# Replacements in a nanobody against a bacterial DUF4258 domain-containing protein

The target is a bacterial DUF4258 domain-containing protein: MIDGEGKVKEIRFSNHALLKFKVLEAHGIIINEEFVKNTILYPDRIEKGYKGRIIAQKHLDNEHVIRVIYEEFPDCIIVITFYPGRRDRYEKD

The starting binder is a nanobody, numbered sequentially along its chain: EVQLVESGGGLVQPGRSLTLSCAASGFTFSNYGMGWYRQAPGKQRELVALITHLRRVYADSVKGRFTISRDNAKNSIYLQMNSLRPEDTALYYCAKIGRFSFRGGETTADYWGQGTQVTVSS

In silico complex, binder last:
Amino acid sequence: MIDGEGKVKEIRFSNHALLKFKVLEAHGIIINEEFVKNTILYPDRIEKGYKGRIIAQKHLDNEHVIRVIYEEFPDCIIVITFYPGRRDRYEKD
Amino acid sequence: EVQLVESGGGLVQPGRSLTLSCAASGFTFSNYGMGWYRQAPGKQRELVALITHLRRVYADSVKGRFTISRDNAKNSIYLQMNSLRPEDTALYYCAKIGRFSFRGGETTADYWGQGTQVTVSS
Repeated sequence: MIDGEGKVKEIRFSNHALLKFKVLEAHGIIINEEFVKNTILYPDRIEKGYKGRIIAQKHLDNEHVIRVIYEEFPDCIIVITFYPGRRDRYEKD
Repeated sequence: EVQLVESGGGLVQPGRSLTLSCAASGFTFSNYGMGWYRQAPGKQRELVALITHLRRVYADSVKGRFTISRDNAKNSIYLQMNSLRPEDTALYYCAKIGRFSFRGGETTADYWGQGTQVTVSS
């Protein structure tokens, strides 16, 4: 699936995910679409989420990560939501 | 404990092919990206190829000649090296990626294997 065609699927944002950019900006947290998309494409870690969703995680700084929850479809990827969090809460192997 | 064990290196003539393998243990393999790096004598270690669950990325010097792949069921990655050149001579390392950057330079490995030697010489 990942590299069968050499094309990257279009990444779209749900209405809820689009609102998250504004909410975070209002609290002084600037996370743009490019960063969210790069978290999905080049995550530092992935996990399975609820009901087949995927959680992609990427470092924001030494203590914090962004977590991006998305669904993958044949033609696209839809970002459901994303949130920053503490790295040590979500880091496990 | 994380362990990465490379194999498949050797001495080959220019234009020939080799397949490198890396067996991984000690971590949840499918959760992380992996890569191949190489280091020629007197040179800095350089990225050859990276693989995530969605992407494969190659150094410009190997595009079209090398192919990275992974098999999550076997906790392994591979590097198919075709059309080998003398400048591909290096110690090749398997790596577990800790932080990715799509701009290069900032992608860092958490762990490295011991390496397997590839020598391309006529």

All structures and outcomes here are computed predictions, not laboratory measurements.

## Asparagine 31 to serine, valine 57 to aspartate

Would you expect Ser31 and Asp57 to help this binder engage the target?

Yes, they are predicted to help. In CDR1, Ser31 keeps the backbone-to-backbone hydrogen bond with target Ile46 and adds a side-chain bond to that backbone. In CDR2, Asp57 rests against target Tyr42 as valine does, but also hydrogen bonds to it. Either new bond could explain the gain, and both replacements enter the running best.

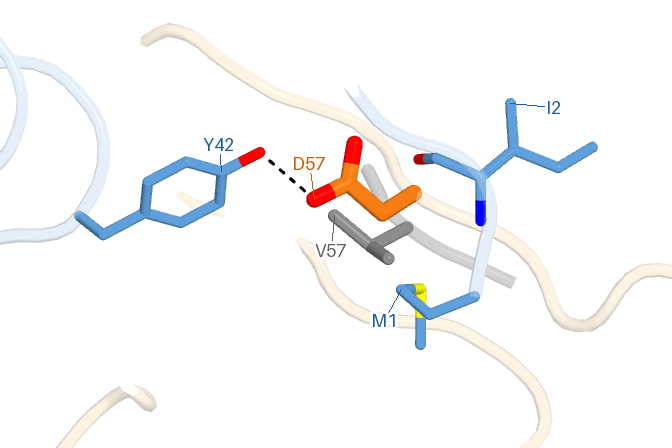
Valine 57 to aspartate, with the old side chain gray, the new one orange, and target Met1, Ile2 and Tyr42 blue. Throughout, dashed lines are the polar contacts of just the one model drawn; a bond that most other predictions lack is treated as absent in the text.

## Leucine 50 to isoleucine, tyrosine 58 to isoleucine

What is the expected effect of isoleucines at binder positions 50 and 58?

They are expected to diminish binding. Neither residue at position 50 touches the target steadily, while Ile58 loses tyrosine's faint contact with target Met1 and Ile2. Binder Arg99 also leaves target Asp44 and Arg87. The small local changes do not clearly explain the decline.

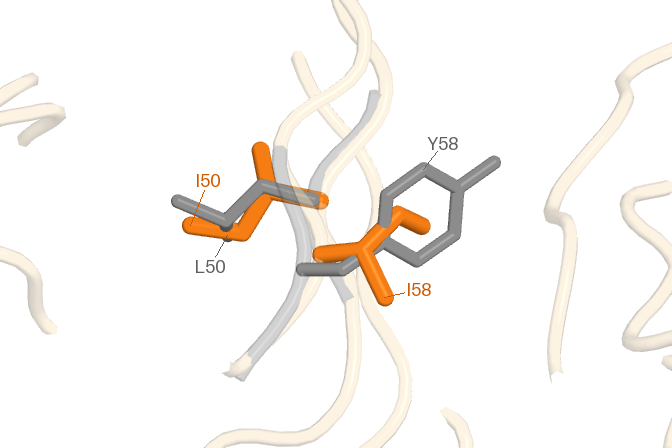
Leucine 50 and tyrosine 58 to isoleucine, with the old binder laid onto the new pose.

## Lysine 96 to asparagine, arginine 99 to glutamine

Do Asn96 and Gln99 strengthen the binder's hold?

No, predicted binding gets far weaker, and the variant cannot be placed reliably. In the running best, Arg99 of CDR3 lies against target Asp44 and His59, despite the like charge of target Arg87 nearby. Binder Lys96 has no steady contact but may support the loop, so either loss could matter.

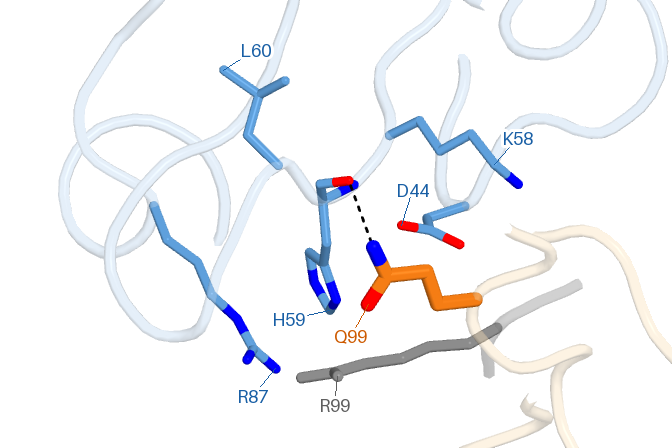
Arginine 99 to glutamine, with target Asp44, His59 and Arg87.

## Phenylalanine 102 to proline, threonine 107 to arginine

Would a variant with Pro102 and Arg107 bind better or worse than the running best?

Better, according to the prediction. Binder Phe102 touches target Phe35 and Asn38, whereas proline keeps only Phe35; position 107 makes no lasting contact either way. The pose shifts, bringing binder Leu50 against target Tyr42, binder His53 against target Ile54, and binder Ser101 into a backbone hydrogen bond with target Lys58. Proline may stiffen CDR3 in a useful shape, though this step does not isolate it. Both replacements are carried forward.

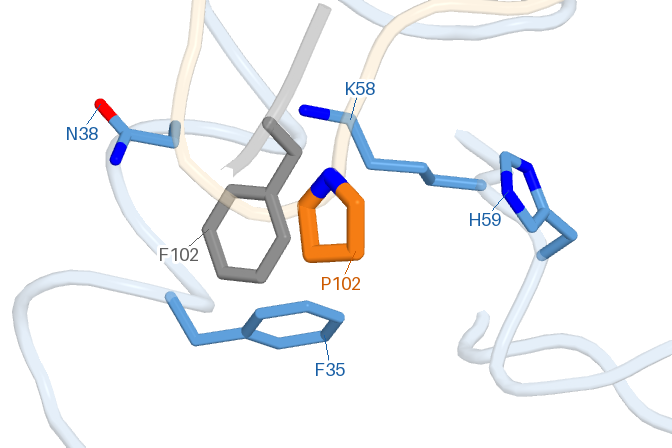
Phenylalanine 102 to proline, with target Phe35, Asn38, Lys58 and His59.

## Histidine 53 to lysine, leucine 54 to glycine

Is binding gained or reduced with Lys53 and Gly54 in the binder?

Predicted binding is greatly reduced, and no dependable pose emerges. In the running best, His53 sits against target Ile46 and Ile54 and hydrogen bonds to target Glu72, while binder Leu54 covers target Ile40, Leu41 and Ile77. A flexible, charged lysine and a glycine with no side chain probably cover this largely hydrophobic patch poorly.

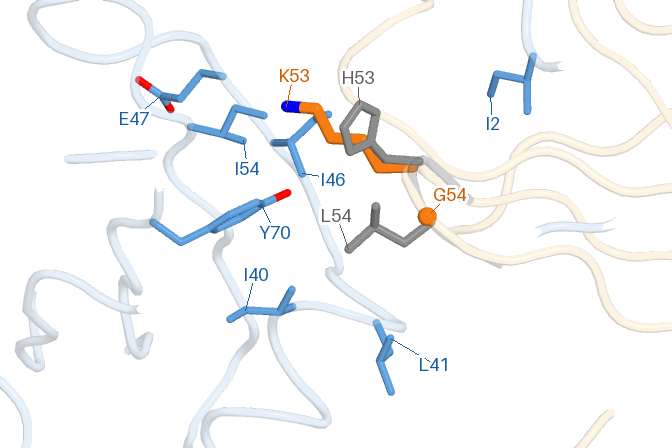
Histidine 53 to lysine and leucine 54 to glycine, laid onto the earlier pose, with target Ile40, Leu41, Ile46 and Ile54.

## Arginine 99 to histidine, glycine 104 to phenylalanine

Would you expect His99 and Phe104 to help the binder engage?

No, they are predicted to hinder it severely. His99 stays against target His59 and forms hydrogen bonds with it and target Asp44, but Phe104 loses glycine's light contacts with target Asn38, Tyr42 and Lys58. Binder Ser101 and Arg103 lose their backbone bonds to the target, although binder Thr28 and Phe100 gain bonds. A bulky residue replacing glycine may distort CDR3 more than the new bonds can repay.

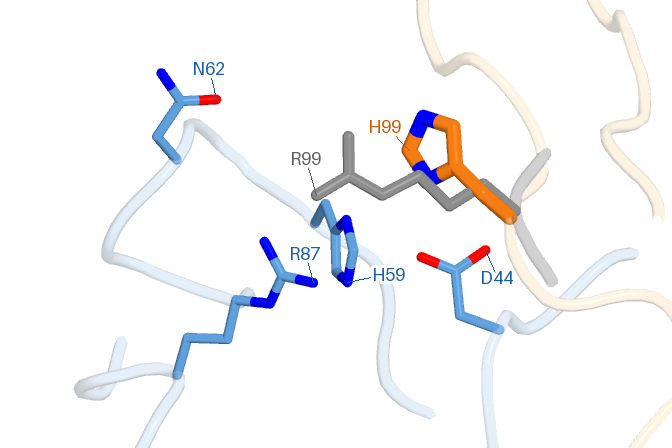
Arginine 99 to histidine, with target Asp44, His59 and Arg87.

## Arginine 55 to asparagine, aspartate 57 to glycine

What effect should binder Asn55 and Gly57 have on binding?

They are expected to diminish it. Asn55 preserves arginine's hydrogen bond to target Tyr42 but not its packing against target Val8, Leu41 and Tyr42. Gly57 gives up aspartate's bond and packing with that tyrosine and only grazes the target's N-terminal residues. Thinner coverage of Tyr42 is a plausible cause.

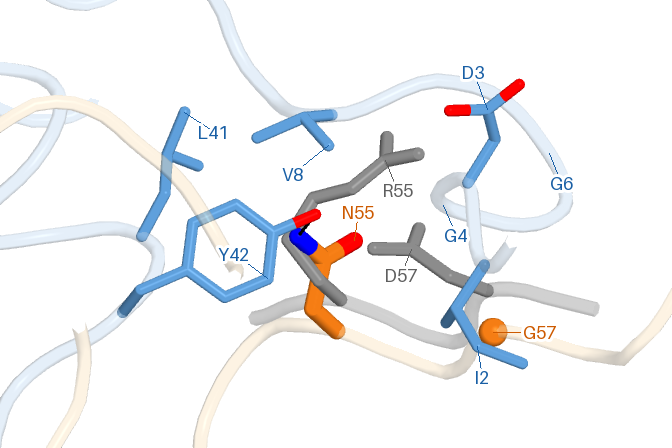
Arginine 55 to asparagine and aspartate 57 to glycine, with target Val8, Leu41 and Tyr42.

## Arginine 56 to lysine, serine 101 to glutamine

Do Lys56 and Gln101 tighten the binder's grip?

No, modelled binding gets weaker. Lys56 keeps the positive charge but trades arginine's packing against target Gly4 for glancing contacts with target Ile2 and Gly6. Gln101 retains the backbone bond to target Lys58, yet binder Arg103 loses its own to target Asn38. Either loop could be responsible.

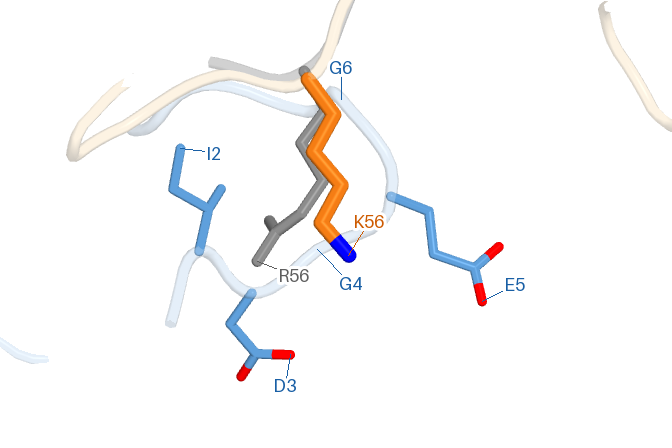
Arginine 56 to lysine, with target Ile2, Gly4 and Gly6.

## Serine 31 to aspartate, arginine 99 to asparagine

Would a variant with Asp31 and Asn99 bind better or worse than the running best?

Far worse in the prediction, which finds no trustworthy arrangement of the complex. The step removes the serine hydroxyl that bonds to the backbone of target Ile46, along with the arginine that reaches target Asp44 and His59. Asparagine may be too short to substitute, but the two effects cannot be separated.

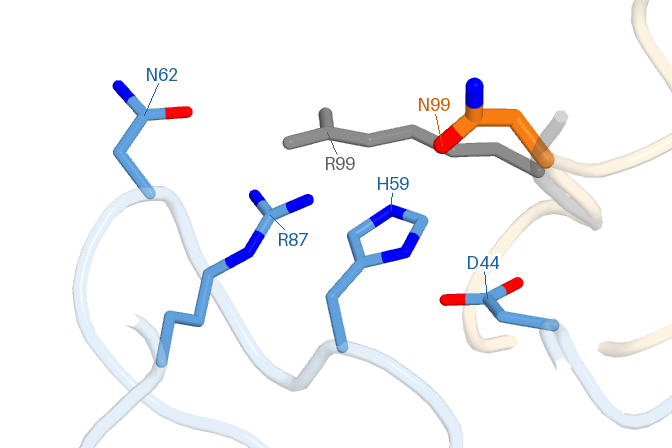
Arginine 99 to asparagine, with target Asp44, His59 and Arg87.

## Phenylalanine 100 to tyrosine, glycine 104 to serine

Is binding gained or reduced with binder Tyr100 and Ser104?

It is predicted to be sharply reduced. Tyr100 keeps the backbone bond to target Asp44 but loses phenylalanine's packing against target Tyr42 and Pro43, and Ser104 lacks glycine's light contacts. The pose shifts, and binder Thr52 and His53 lose their hydrogen bonds to target Leu41 and Glu72. The ring's added hydroxyl may fit poorly, or the loop may need glycine's flexibility.

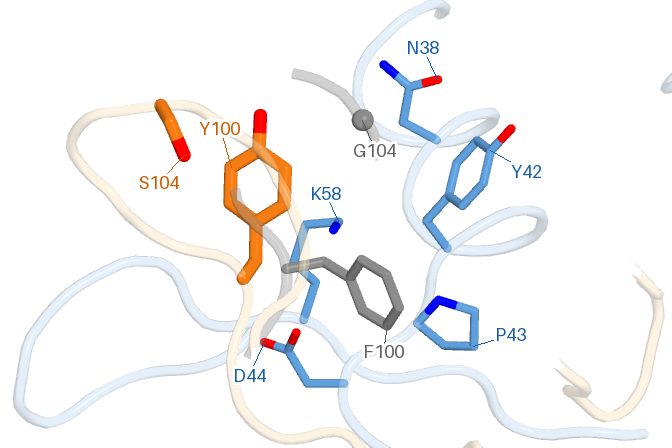
Phenylalanine 100 to tyrosine and glycine 104 to serine, with target Asn38, Tyr42, Pro43 and Asp44.

## Arginine 55 to glycine, arginine 56 to glutamate

Would you expect Gly55 and Glu56 to help this binder?

No, they are predicted to hinder engagement badly, leaving its placement uncertain. Glycine removes the side chain spanning target Val8, Leu41 and Tyr42. Glutamate reverses the charge beside target Gly4, where the flanking Asp3 and Glu5 might repel it.

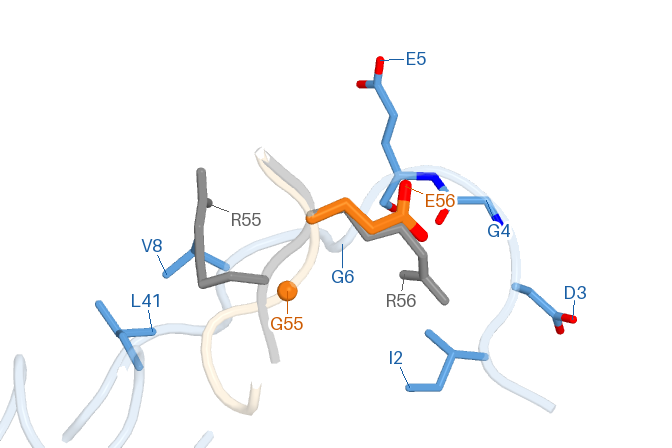
Arginine 55 to glycine and arginine 56 to glutamate, laid onto the earlier pose, with target Asp3, Gly4, Glu5, Val8 and Leu41.

## Glycine 104 to asparagine, glycine 105 to tyrosine

What is the expected effect of binder Asn104 and Tyr105?

They are expected to diminish binding greatly. Where Gly105 only brushes target Tyr42, tyrosine packs against it and target Asn38, also hydrogen bonding to the latter. However, Asn104 has no stable contact, and binder His53 loses its bond to target Glu72. With phenylalanine, serine and asparagine at 104 all accompanying large declines, the loop may depend on that glycine, though it is never replaced alone.

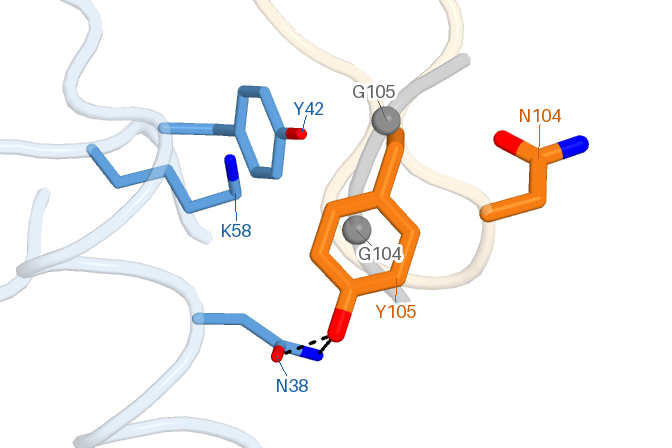
Glycine 104 to asparagine and glycine 105 to tyrosine, with target Asn38, Tyr42 and Lys58.

## Isoleucine 51 to methionine, arginine 56 to leucine

Do Met51 and Leu56 strengthen the binder's hold?

No, computed binding gets much weaker. Position 51 has no steady target contact before or after, and Leu56 rests against target Ile2 instead of Gly4. These contacts hardly explain so large a drop. Methionine might disturb the binder's core, or the target's acidic N-terminal stretch might prefer arginine.

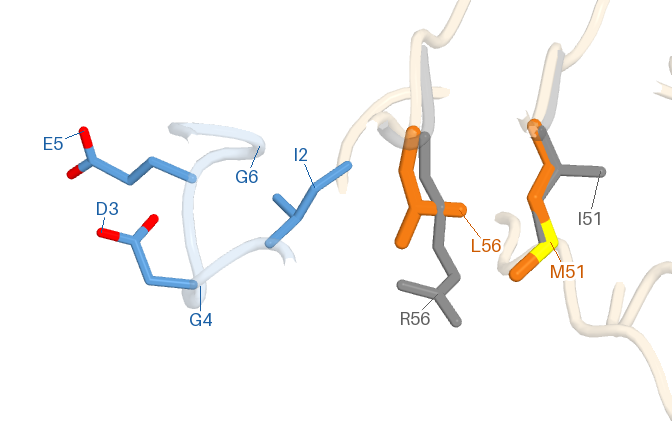
Isoleucine 51 to methionine and arginine 56 to leucine, with target Ile2, Asp3, Gly4 and Glu5.

## Serine 30 to leucine, tyrosine 32 to phenylalanine

Would a variant with Leu30 and Phe32 bind better or worse than the running best?

Neither; it is predicted to bind about the same. Phe32 lies against target Arg45 just as tyrosine does, suggesting that the hydroxyl is dispensable. Leu30 exchanges serine's faint contact with target Ile46 for packing against target Lys48, while binder Arg55 loses target Val8. The running best stays unchanged.

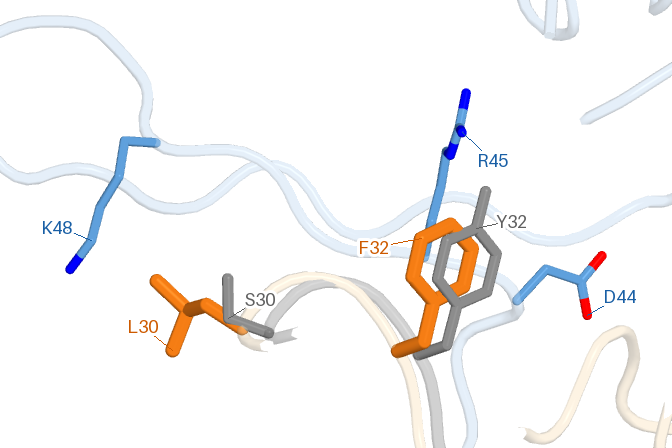
Serine 30 to leucine and tyrosine 32 to phenylalanine, with target Asp44, Arg45 and Lys48.

## Leucine 50 to tryptophan, phenylalanine 100 to lysine

Is binding gained or reduced with binder Trp50 and Lys100?

Predicted binding is heavily reduced, with no convincing pose. In the running best, Leu50 and Phe100 both press against target Tyr42, and Phe100 also meets target Pro43. Tryptophan may crowd this cluster, while lysine puts a charge where a nonpolar ring fits.

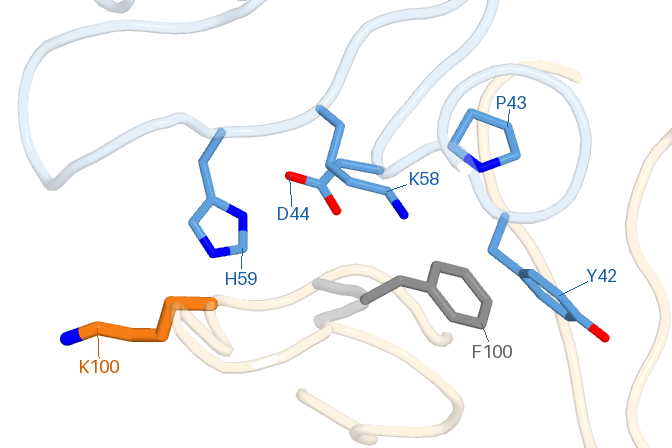
Phenylalanine 100 to lysine, laid onto the earlier pose, with target Tyr42, Pro43 and Asp44.

## Serine 31 to arginine, proline 102 to glutamate

Would you expect Arg31 and Glu102 to help the binder engage?

No, they are predicted to hinder it. Arg31 keeps the backbone pairing with target Ile46, bonds to the backbone of target Lys92 and forms a salt bridge with target Asp93. However, it loses serine's side-chain bond and lies against the like-charged target Arg45. Glu102 still touches target Phe35 and gains a backbone bond to target Asn38. As the pose shifts, binder Arg103 swaps its bond with Asn38 for a salt bridge with target Glu34. Charge repulsion or a looser CDR3 may outweigh the additions.

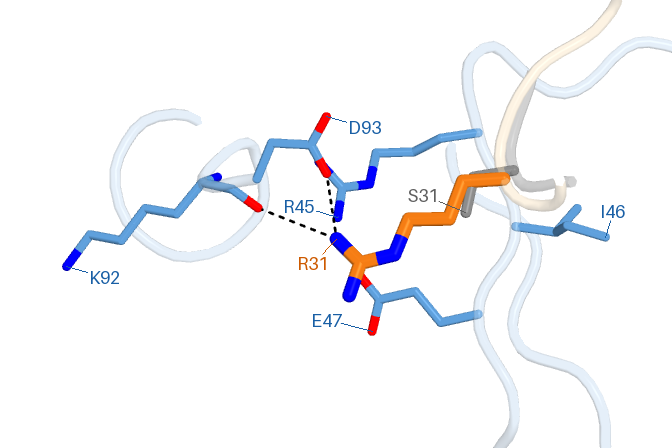
Serine 31 to arginine, with target Arg45, Ile46, Lys92 and Asp93.

## What this target wants from a binder

The best design carries asparagine 31 to serine, valine 57 to aspartate, phenylalanine 102 to proline and threonine 107 to arginine. It is predicted to bind far better than the start, with moderate confidence in the modelled interface.

Its sequence is: EVQLVESGGGLVQPGRSLTLSCAASGFTFSSYGMGWYRQAPGKQRELVALITHLRRDYADSVKGRFTISRDNAKNSIYLQMNSLRPEDTALYYCAKIGRFSPRGGERTADYWGQGTQVTVSS

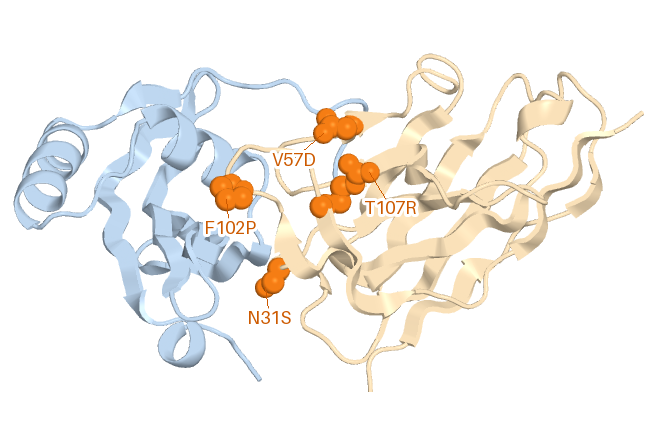
The final complex, with the target pale blue, the binder pale orange and side chains that differ from the start as orange spheres.

The predictions favor surrounding target Tyr42 with nonpolar Leu50 and Phe100 and hydrogen-bonding Arg55 and Asp57 from the binder. Nearby, they favor a hydrophobic Leu54 against target Ile40, Leu41 and Ile77, a His53 ring that both packs and hydrogen bonds, and arginine over lysine, leucine or glutamate at binder position 56.

In CDR1, they favor a small hydrogen-bonding Ser31 beside the backbone of target Ile46, with tyrosine or phenylalanine at 32. In CDR3, they favor a long Arg99, along with Pro102 and Gly104, which may shape the loop for its backbone bonds to target Asn38, Asp44 and Lys58. Binder Arg107 has no evident contact role.

Because the replacements come in pairs, these individual preferences remain inferences. Overall, the predictions argue against trimming CDR2's contact side chains, making position 100 more polar or adding bulk at the CDR3 glycines, even when that creates new contacts.